Researcher: The target is an AB hydrolase-1 domain-containing protein from leotiomyceta, possibly just one domain of it: MALKTFPDVSKRIYVSDETSYAYVSIPPAYQGKPTVLLLHGFPSSSWDWRHIIVRLKKAGYGIIAPDLLGYGDSDKPVELEDYAMKRMCRHIVEILDEEGLDKCVGVAHDCNRRI

The starting binder is a nanobody, numbered sequentially like the target: QVQLQESGGGLVQAGGSLRLSCAASGSTSNINIMGWYRQAPGKEREFVAGIYRSGSAYYADSVKGRFTISRDNAKNTVYLQMNSLKPEDTAVYYCAVRLRGTRNLRPREPEAFQYWGQGTQVTVSS

Predicted structure:
């Protein structure tokens, strides 16, 4: 629920196949700090990270925390085929491209996931 | 601030192949997507293909499987390999670039692209 929980630092974009994602986007406080990619478990959303985001921001880290497909403020297609892991990974890469991020530190919570 | 130079257009028989190139110059560090549009006489400009800086590529349904987009980031150049060409592929092909920061715009909409080439003619004879 990126846009509801963090309205001042959240964005919505359309990725290449017109799927819409909402995500928290906080730049690092200074050059040299990495950006952390936070991938929530399910059933969940970027709201799970609400306390960790505050702490990481205080430490000066950049943060990208998307609502994964089917959750939060991102699109919720009804067909199971739309949730193919390869497709969702491609969507995350396109979000990182939009933010100009070639590298980040990935963090996952409470499920099997792949980057 | 970005200049685009297309090349590689021409006349080709149906079933043939052609490769377009487009080199970007000027203030190129912020380019995220390079793409191709086309416009046939009497028709609206239509999206053909786009490619992100990472190499993630996407295509119009009408060219999927026949056309391949690629880019060389060191040269700021995008390529369009067009195979199995049909007469309906006849059009002026335009190179376009999208800078980072164009949020909330759909990636196939021409309004999402800030800079455009002058176009190169592709003619496919039967």
């Amino acid at each position: 629920m990126a846009l509801k929980t963090f309205p001042d630092v959240s964005k919505r974009i359309y990725v290449s196949d017109e799927t819409s994602y909402a995500y928290v986007s906080i730049p690092p406080a200074y050059q040299g700090k990495p950006t952390v990619l936070l991938l929530h478990g399910f059933p969940s959303s970027s709201w799970d990270w609400r306390h960790i985001i505050v702490r990481l921001k205080k430490a000066g880290y950049g943060i990208i925390a998307p609502d994964l497909l089917g959750y939060g403020d991102s699109d919720k297609p009804v067909e199971l085929e739309d949730y193919a892991m390869k497709r969702m990974c491609r969507h995350i890469v396109e979000i990182l491209d939009e933010e100009g991020l070639d590298k980040c530190v990935g963090v996952a919570h409470d499920c099997n996931r792949r980057i | 601030q970005v200049q685009l130079q297309e090349s590689g257009g021409g006349l080709v028989q149906a079933g043939g192949s052609l490769r377009l190139s487009c080199a970007a110059s000027g203030s190129t560090s912020n380019i995220n997507i390079m793409g191709w549009y086309r416009q046939a006489p009497g028709k609206e400009r239509e999206f053909v293909a786009g490619i992100y800086r990472s190499g993630s590529a996407y295509y119009a349904d009408s060219v999927k499987g026949r056309f391949t987009i690629s880019r060389d980031n060191a040269k700021n150049t995008v390529y369009l390999q067009m195979n199995s060409l049909k007469p309906e592929d006849t059009a002026v092909y335009y190179c376009a670039v999208r800078l980072r920061g164009t949020r909330n715009l759909r990636p196939r909409e021409p309004e999402a692209f800030q800079y455009w080439g002058q176009g190169t003619q592709v003619t496919v004879s039967s």

Modeller: Every structure and binding outcome here comes from prediction, not measurement.

Researcher: Could Arg103Tyr, in CDR3, cost the binder some of its grip?

Modeller: No, the predicted grip stays as before. Tyrosine rests against the target's Lys11 and Ile13, as arginine does. It removes a positive charge close to Lys11, but to no evident benefit, so the starting design remains the baseline.

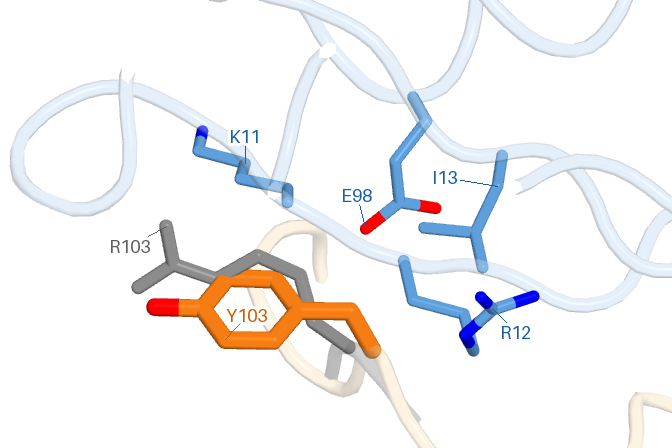
Arg103Tyr near the target's Lys11, Arg12, Ile13 and Glu98, with the old side chain gray, the new one orange and target residues blue. Throughout, dashed lines are the polar contacts of just the one model drawn; the text follows the consensus of the predictions, so the two can differ.

Researcher: Does Ala57Leu, in CDR2, improve complementarity?

Modeller: No, predicted binding is unchanged. This position hydrogen-bonds to the target's Arg90 through its backbone, which leucine does equally well. Alanine stays.

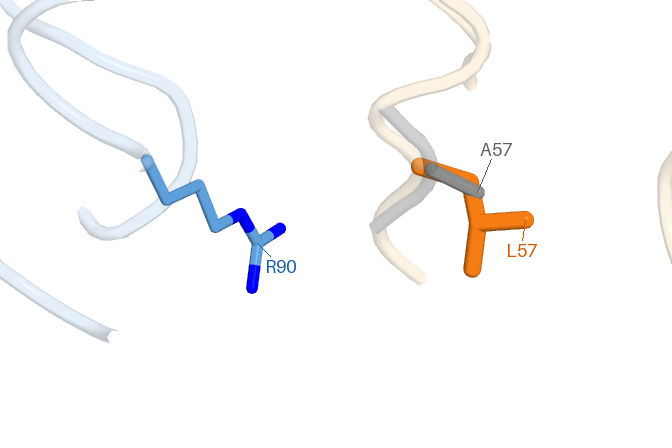
Ala57Leu beside the target's Arg90.

Researcher: Up, down or flat: how does Ser56Gly/Tyr58Val, in CDR2, affect binding?

Modeller: Down, in the prediction. Ser56 hydrogen-bonds to Arg90 and Glu94 on the target's helix, and Tyr58 lies against the target's Ser16. The smaller replacements hardly reach these partners, and the binder shifts, losing the bonds from its Ser54 and Ala57. Either substitution could be responsible, and neither is kept.

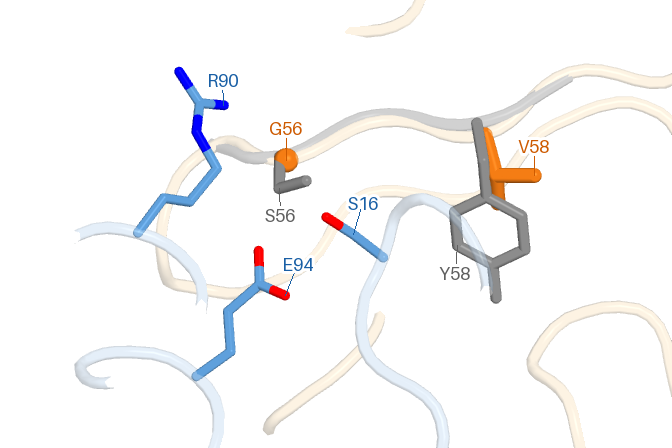
Ser56Gly/Tyr58Val near the target's Ser16, Arg90 and Glu94, with the old binder laid onto the new pose.

Researcher: Claim: the CDR3 variant Gly101Arg and the baseline bind about equally. True or false?

Modeller: True, as modelled. Glycine's backbone bond to the target's Glu98 disappears, and arginine forms no salt bridge in its place. A new bond from the binder's Arg106 to the target's Tyr14 may compensate. Glycine stays.

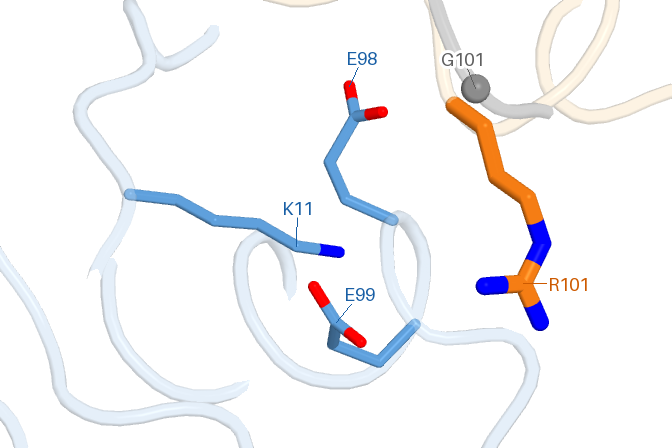
Gly101Arg near the target's Lys11, Glu98 and Glu99.

Researcher: Should I expect Arg100Met, in CDR3, to leave binding intact or change it?

Modeller: The prediction is a change for the better. Methionine gives up arginine's bond to the backbone of the target's Asp97 but still covers the target's Gly100. The binder's Asn32 and Arg53 now settle against Asp97, so an uncharged, flexible side chain may let its neighbours fit more closely. This becomes the baseline.

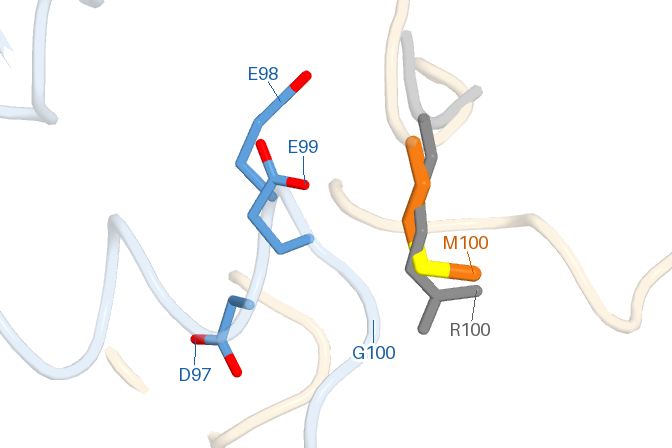
Arg100Met near the target's Asp97, Glu98, Glu99 and Gly100.

Researcher: Could Gly101Gln weaken that baseline's hold?

Modeller: Yes, the computed hold loosens. The backbone bond to the target's Glu98 goes, along with some packing by the binder's Asn32 and Arg53. Arginine loses that bond without a penalty, so the bond alone may not explain the drop. Glycine is retained.

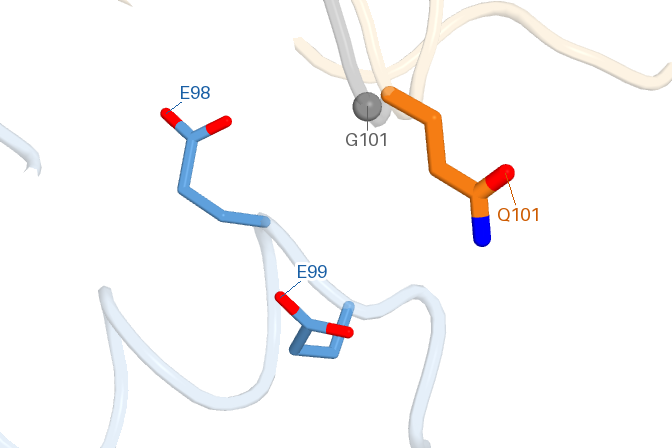
Gly101Gln beside the target's Glu98 and Glu99.

Researcher: With Met100 in place, does Arg103Tyr improve the fit?

Modeller: No, modelled binding is about the same. Arg103 has no stable partner in this baseline, whereas tyrosine hydrogen-bonds to the target's Lys11 and Glu99 and lies against Ile13 and Glu98. The contacts don't explain why this brings no gain. The baseline stands.

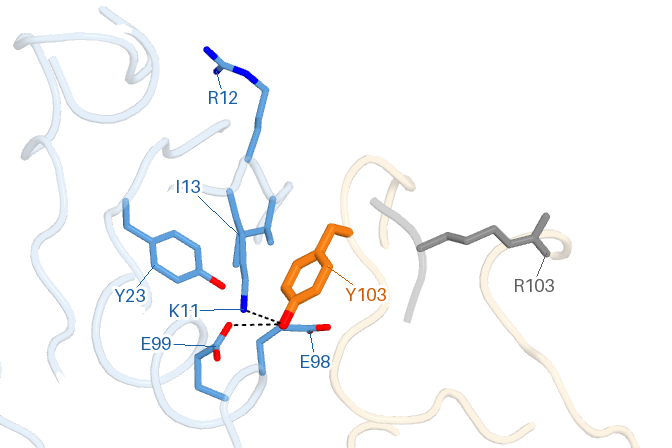
Arg103Tyr among the target's Lys11, Arg12, Ile13, Tyr23, Glu98 and Glu99.

Researcher: Up, down or flat for Ser54Val/Ser56Ala/Pro107Asp?

Modeller: Sharply down in the prediction, which cannot place the binder reliably. The two CDR2 serines lose the hydroxyls that suit the target's Asp97, Arg90 and Glu94. In CDR3, a charge replaces the proline lying along the target's Tyr14, Val15 and Ser16. Any of these could do the damage, and all are discarded.

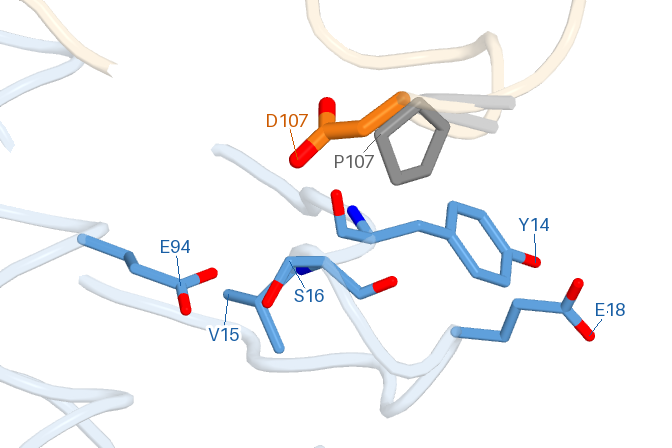
Pro107Asp, from the Ser54Val/Ser56Ala/Pro107Asp variant, with the target's Tyr14, Val15, Ser16, Glu18 and Glu94.

Researcher: True or false: Arg53Tyr, in CDR2, binds about as well as the baseline.

Modeller: False; it is predicted to bind worse. Arginine reaches across the target's Asp97 and Gly100 to form a salt bridge with Asp102. Tyrosine only grazes Asp97 and has no positive charge to offer this acidic patch, which probably explains the loss. Arginine stays.

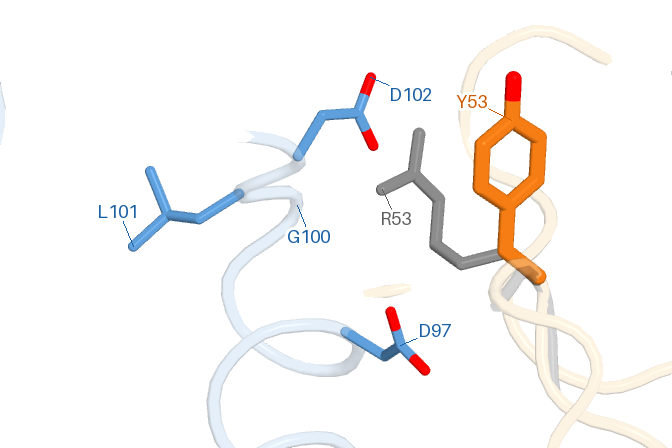
Arg53Tyr near the target's Asp97, Gly100, Leu101 and Asp102.

Researcher: Would Gly101Gln/Asn104Trp, both in CDR3, leave binding intact?

Modeller: No, computed binding changes for the worse. Tryptophan lies against the target's Arg12 and Tyr14, which asparagine only brushes, but binder positions 101 and 102 both lose their backbone bonds to the target's Glu98. The drop resembles that of Gly101Gln alone, and the pair is dropped.

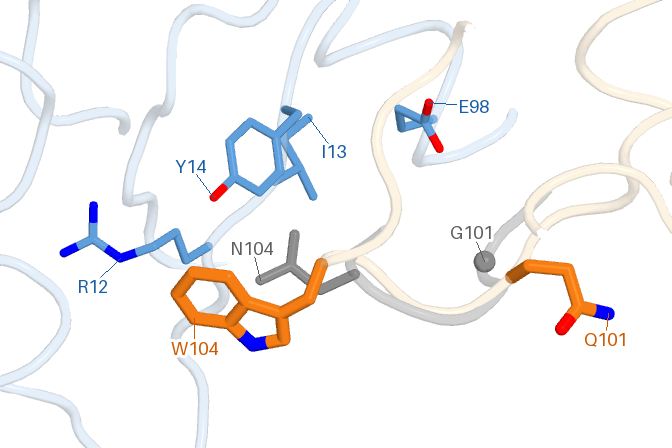
Gly101Gln/Asn104Trp near the target's Arg12, Ile13, Tyr14 and Glu98.

Researcher: Could Thr102Val/Asn104Trp cost some grip?

Modeller: No, the expected grip is unchanged. Valine has roughly threonine's shape and keeps the backbone bond to the target's Glu98, suggesting the hydroxyl is dispensable. Tryptophan leans on the target's Arg12. Neither is adopted.

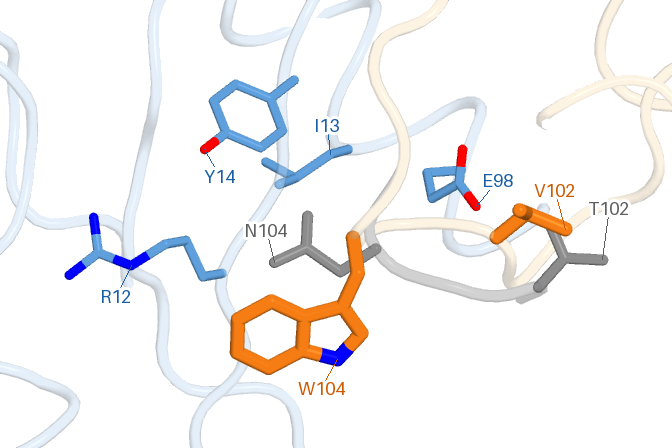
Thr102Val/Asn104Trp near the target's Arg12, Ile13, Tyr14 and Glu98.

Researcher: Does Arg53Asn/Ser54Arg improve complementarity?

Modeller: No, predicted binding is far worse. The new Arg54 forms a salt bridge with the target's Asp97 and bonds to the backbone of Leu101 and Asp102. But Asn53 loses the Asp102 salt bridge, and the binder's Asn32 and Tyr52 come away from Asp97. Moving the charge along apparently disrupts the fit, though the substitutions can't be judged separately. Both are rejected.

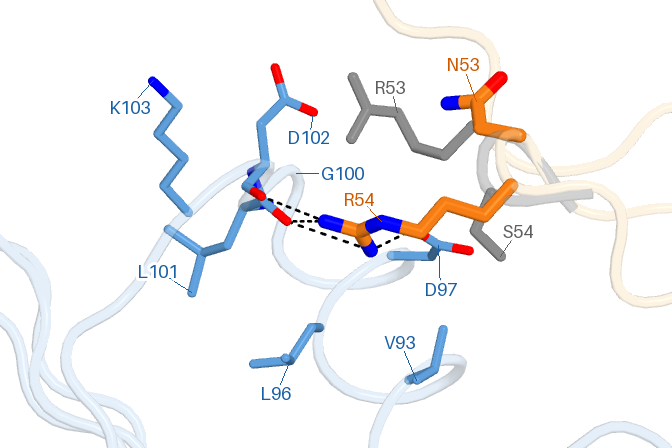
Arg53Asn/Ser54Arg with the target's Val93, Leu96, Asp97, Gly100, Leu101, Asp102 and Lys103.

Researcher: Asn104Trp by itself: up, down or flat?

Modeller: Flat, as computed. The large ring spreads over Arg12, Ile13 and Tyr14 on the target's strand. That surface seems to tolerate bulk without rewarding it, so asparagine stays.

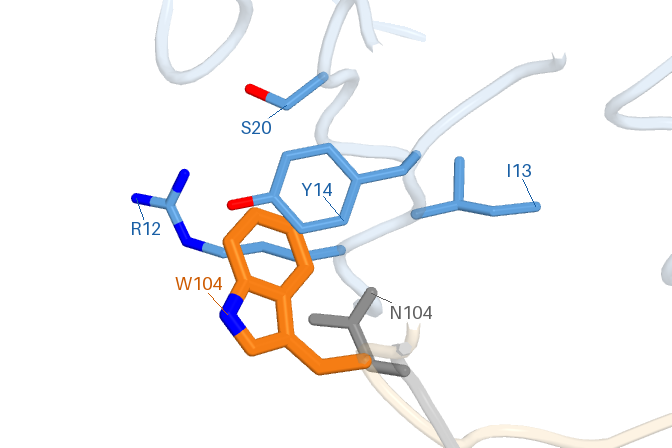
Asn104Trp near the target's Arg12, Ile13, Tyr14 and Ser20.

Researcher: Claim: Ser56His and the baseline bind about equally.

Modeller: False; the variant is expected to bind worse. Like serine, histidine hydrogen-bonds to the target's Arg90 and Glu94. However, the binder's Ala57 loses its bond to Arg90, and its Tyr52 loses one to the target's Ser16 backbone. The ring may crowd CDR2, so serine is kept.

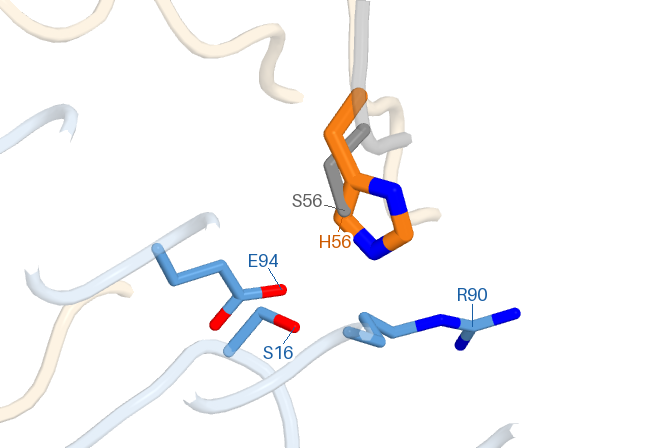
Ser56His near the target's Ser16, Arg90 and Glu94.

Researcher: Should I expect Tyr58Leu to change binding?

Modeller: Yes, much for the worse in the prediction, with no dependable binding arrangement left. Tyrosine's contact with the target's Ser16 looks too modest to explain so large an effect. Its flat ring may provide support that branched side chains cannot, which would also fit the variant containing Val58. Tyrosine stays.

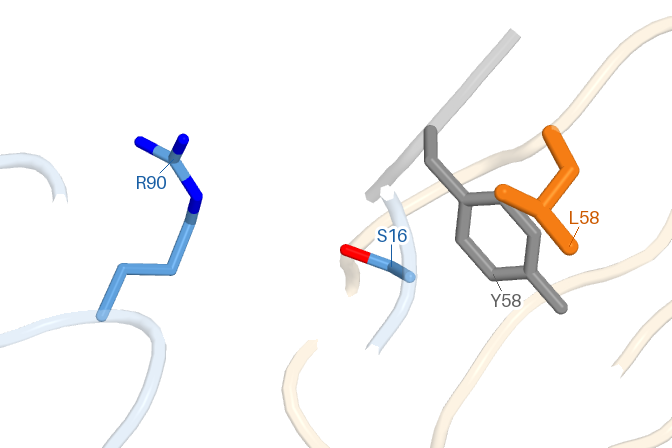
Tyr58Leu near the target's Ser16 and Arg90.

Researcher: Could Arg98Lys/Gly101Gln/Thr102Val, all in CDR3, loosen the grip?

Modeller: No, the predicted grip tightens. The baseline's Arg98 scarcely reaches the target's Glu98, whereas lysine forms a salt bridge with it. Gln101 keeps the backbone bond to Glu98 and adds a bond to the target's Glu99, while Val102 eases away. Glutamine hurts on its own, so its effect seems to depend on its neighbours, and no single substitution can take the credit. All three enter the baseline.

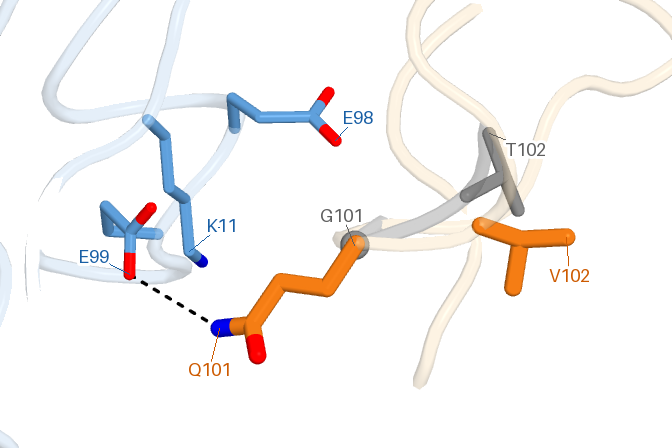
Gly101Gln/Thr102Val, from the Arg98Lys/Gly101Gln/Thr102Val variant, near the target's Lys11, Glu98 and Glu99.

Researcher: Does Arg103Tyr/Phe113Tyr, also in CDR3, improve the fit?

Modeller: Yes, modelled binding improves. Where arginine has no lasting contact, Tyr103 nestles among the target's Lys11, Ile13, Glu98 and Glu99, hydrogen-bonding to Glu99. Binder residues 101, 102 and 104 gain backbone bonds, though the binder's Arg106 loses its salt bridge to the target's Glu18. Position 113 makes no consistent contact either way. Arg103Tyr alone is neutral on earlier baselines, so the gain may depend on the altered loop or indirectly on Tyr113. Both are kept.

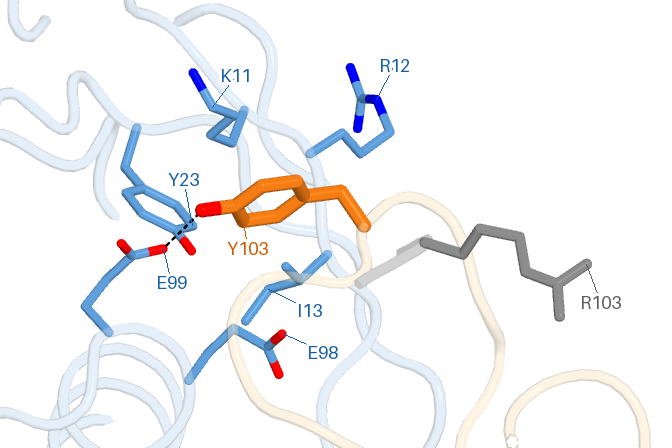
Arg103Tyr among the target's Lys11, Arg12, Ile13, Tyr23, Glu98 and Glu99, with the old binder laid onto the new pose.

Researcher: Which design is best overall?

Modeller: The one carrying Arg98Lys/Arg100Met/Gly101Gln/Thr102Val/Arg103Tyr/Phe113Tyr, which has a confidently modelled interface and is predicted to bind far better than the start: QVQLQESGGGLVQAGGSLRLSCAASGSTSNINIMGWYRQAPGKEREFVAGIYRSGSAYYADSVKGRFTISRDNAKNTVYLQMNSLKPEDTAVYYCAVKLMQVYNLRPREPEAYQYWGQGTQVTVSS

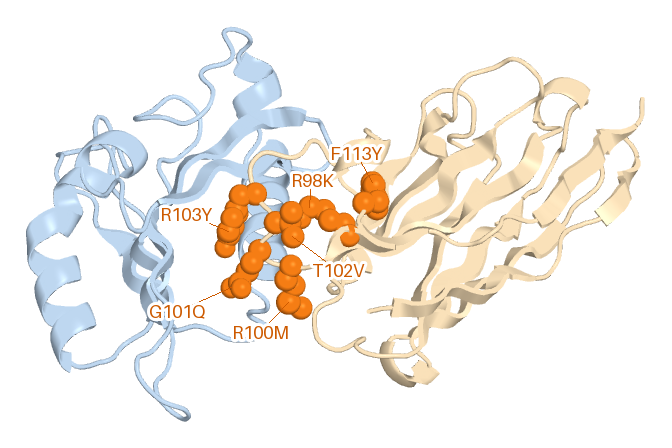
The final complex, with the target pale blue, the binder pale orange and side chains that differ from the start as orange spheres.

Researcher: What does this target want from a binder?

Modeller: The predictions favor a close fit along its largely acidic helix and the neighbouring loops. In CDR2, that means Arg53's positive charge for the target's Asp102, small hydroxyl side chains at 54 and 56 for Asp97, Arg90 and Glu94, and the rings of Tyr52 and Tyr58 beside Ser16.

In CDR3, they favor uncharged Met100 over the target's Gly100. They also favor Lys98, Gln101 and Val102 as a set around the target's Glu98 and Glu99, joined by Tyr103 with Tyr113. Pro107 lies along the target's strand throughout the improvements, though it is never changed alone.

Extra bulk at binder positions 57 or 104 brings no predicted gain. The changes to avoid are removing or moving Arg53's charge, enlarging Ser56 or stripping its hydroxyl, replacing Tyr58 with a branched side chain, and introducing Gln101 on its own.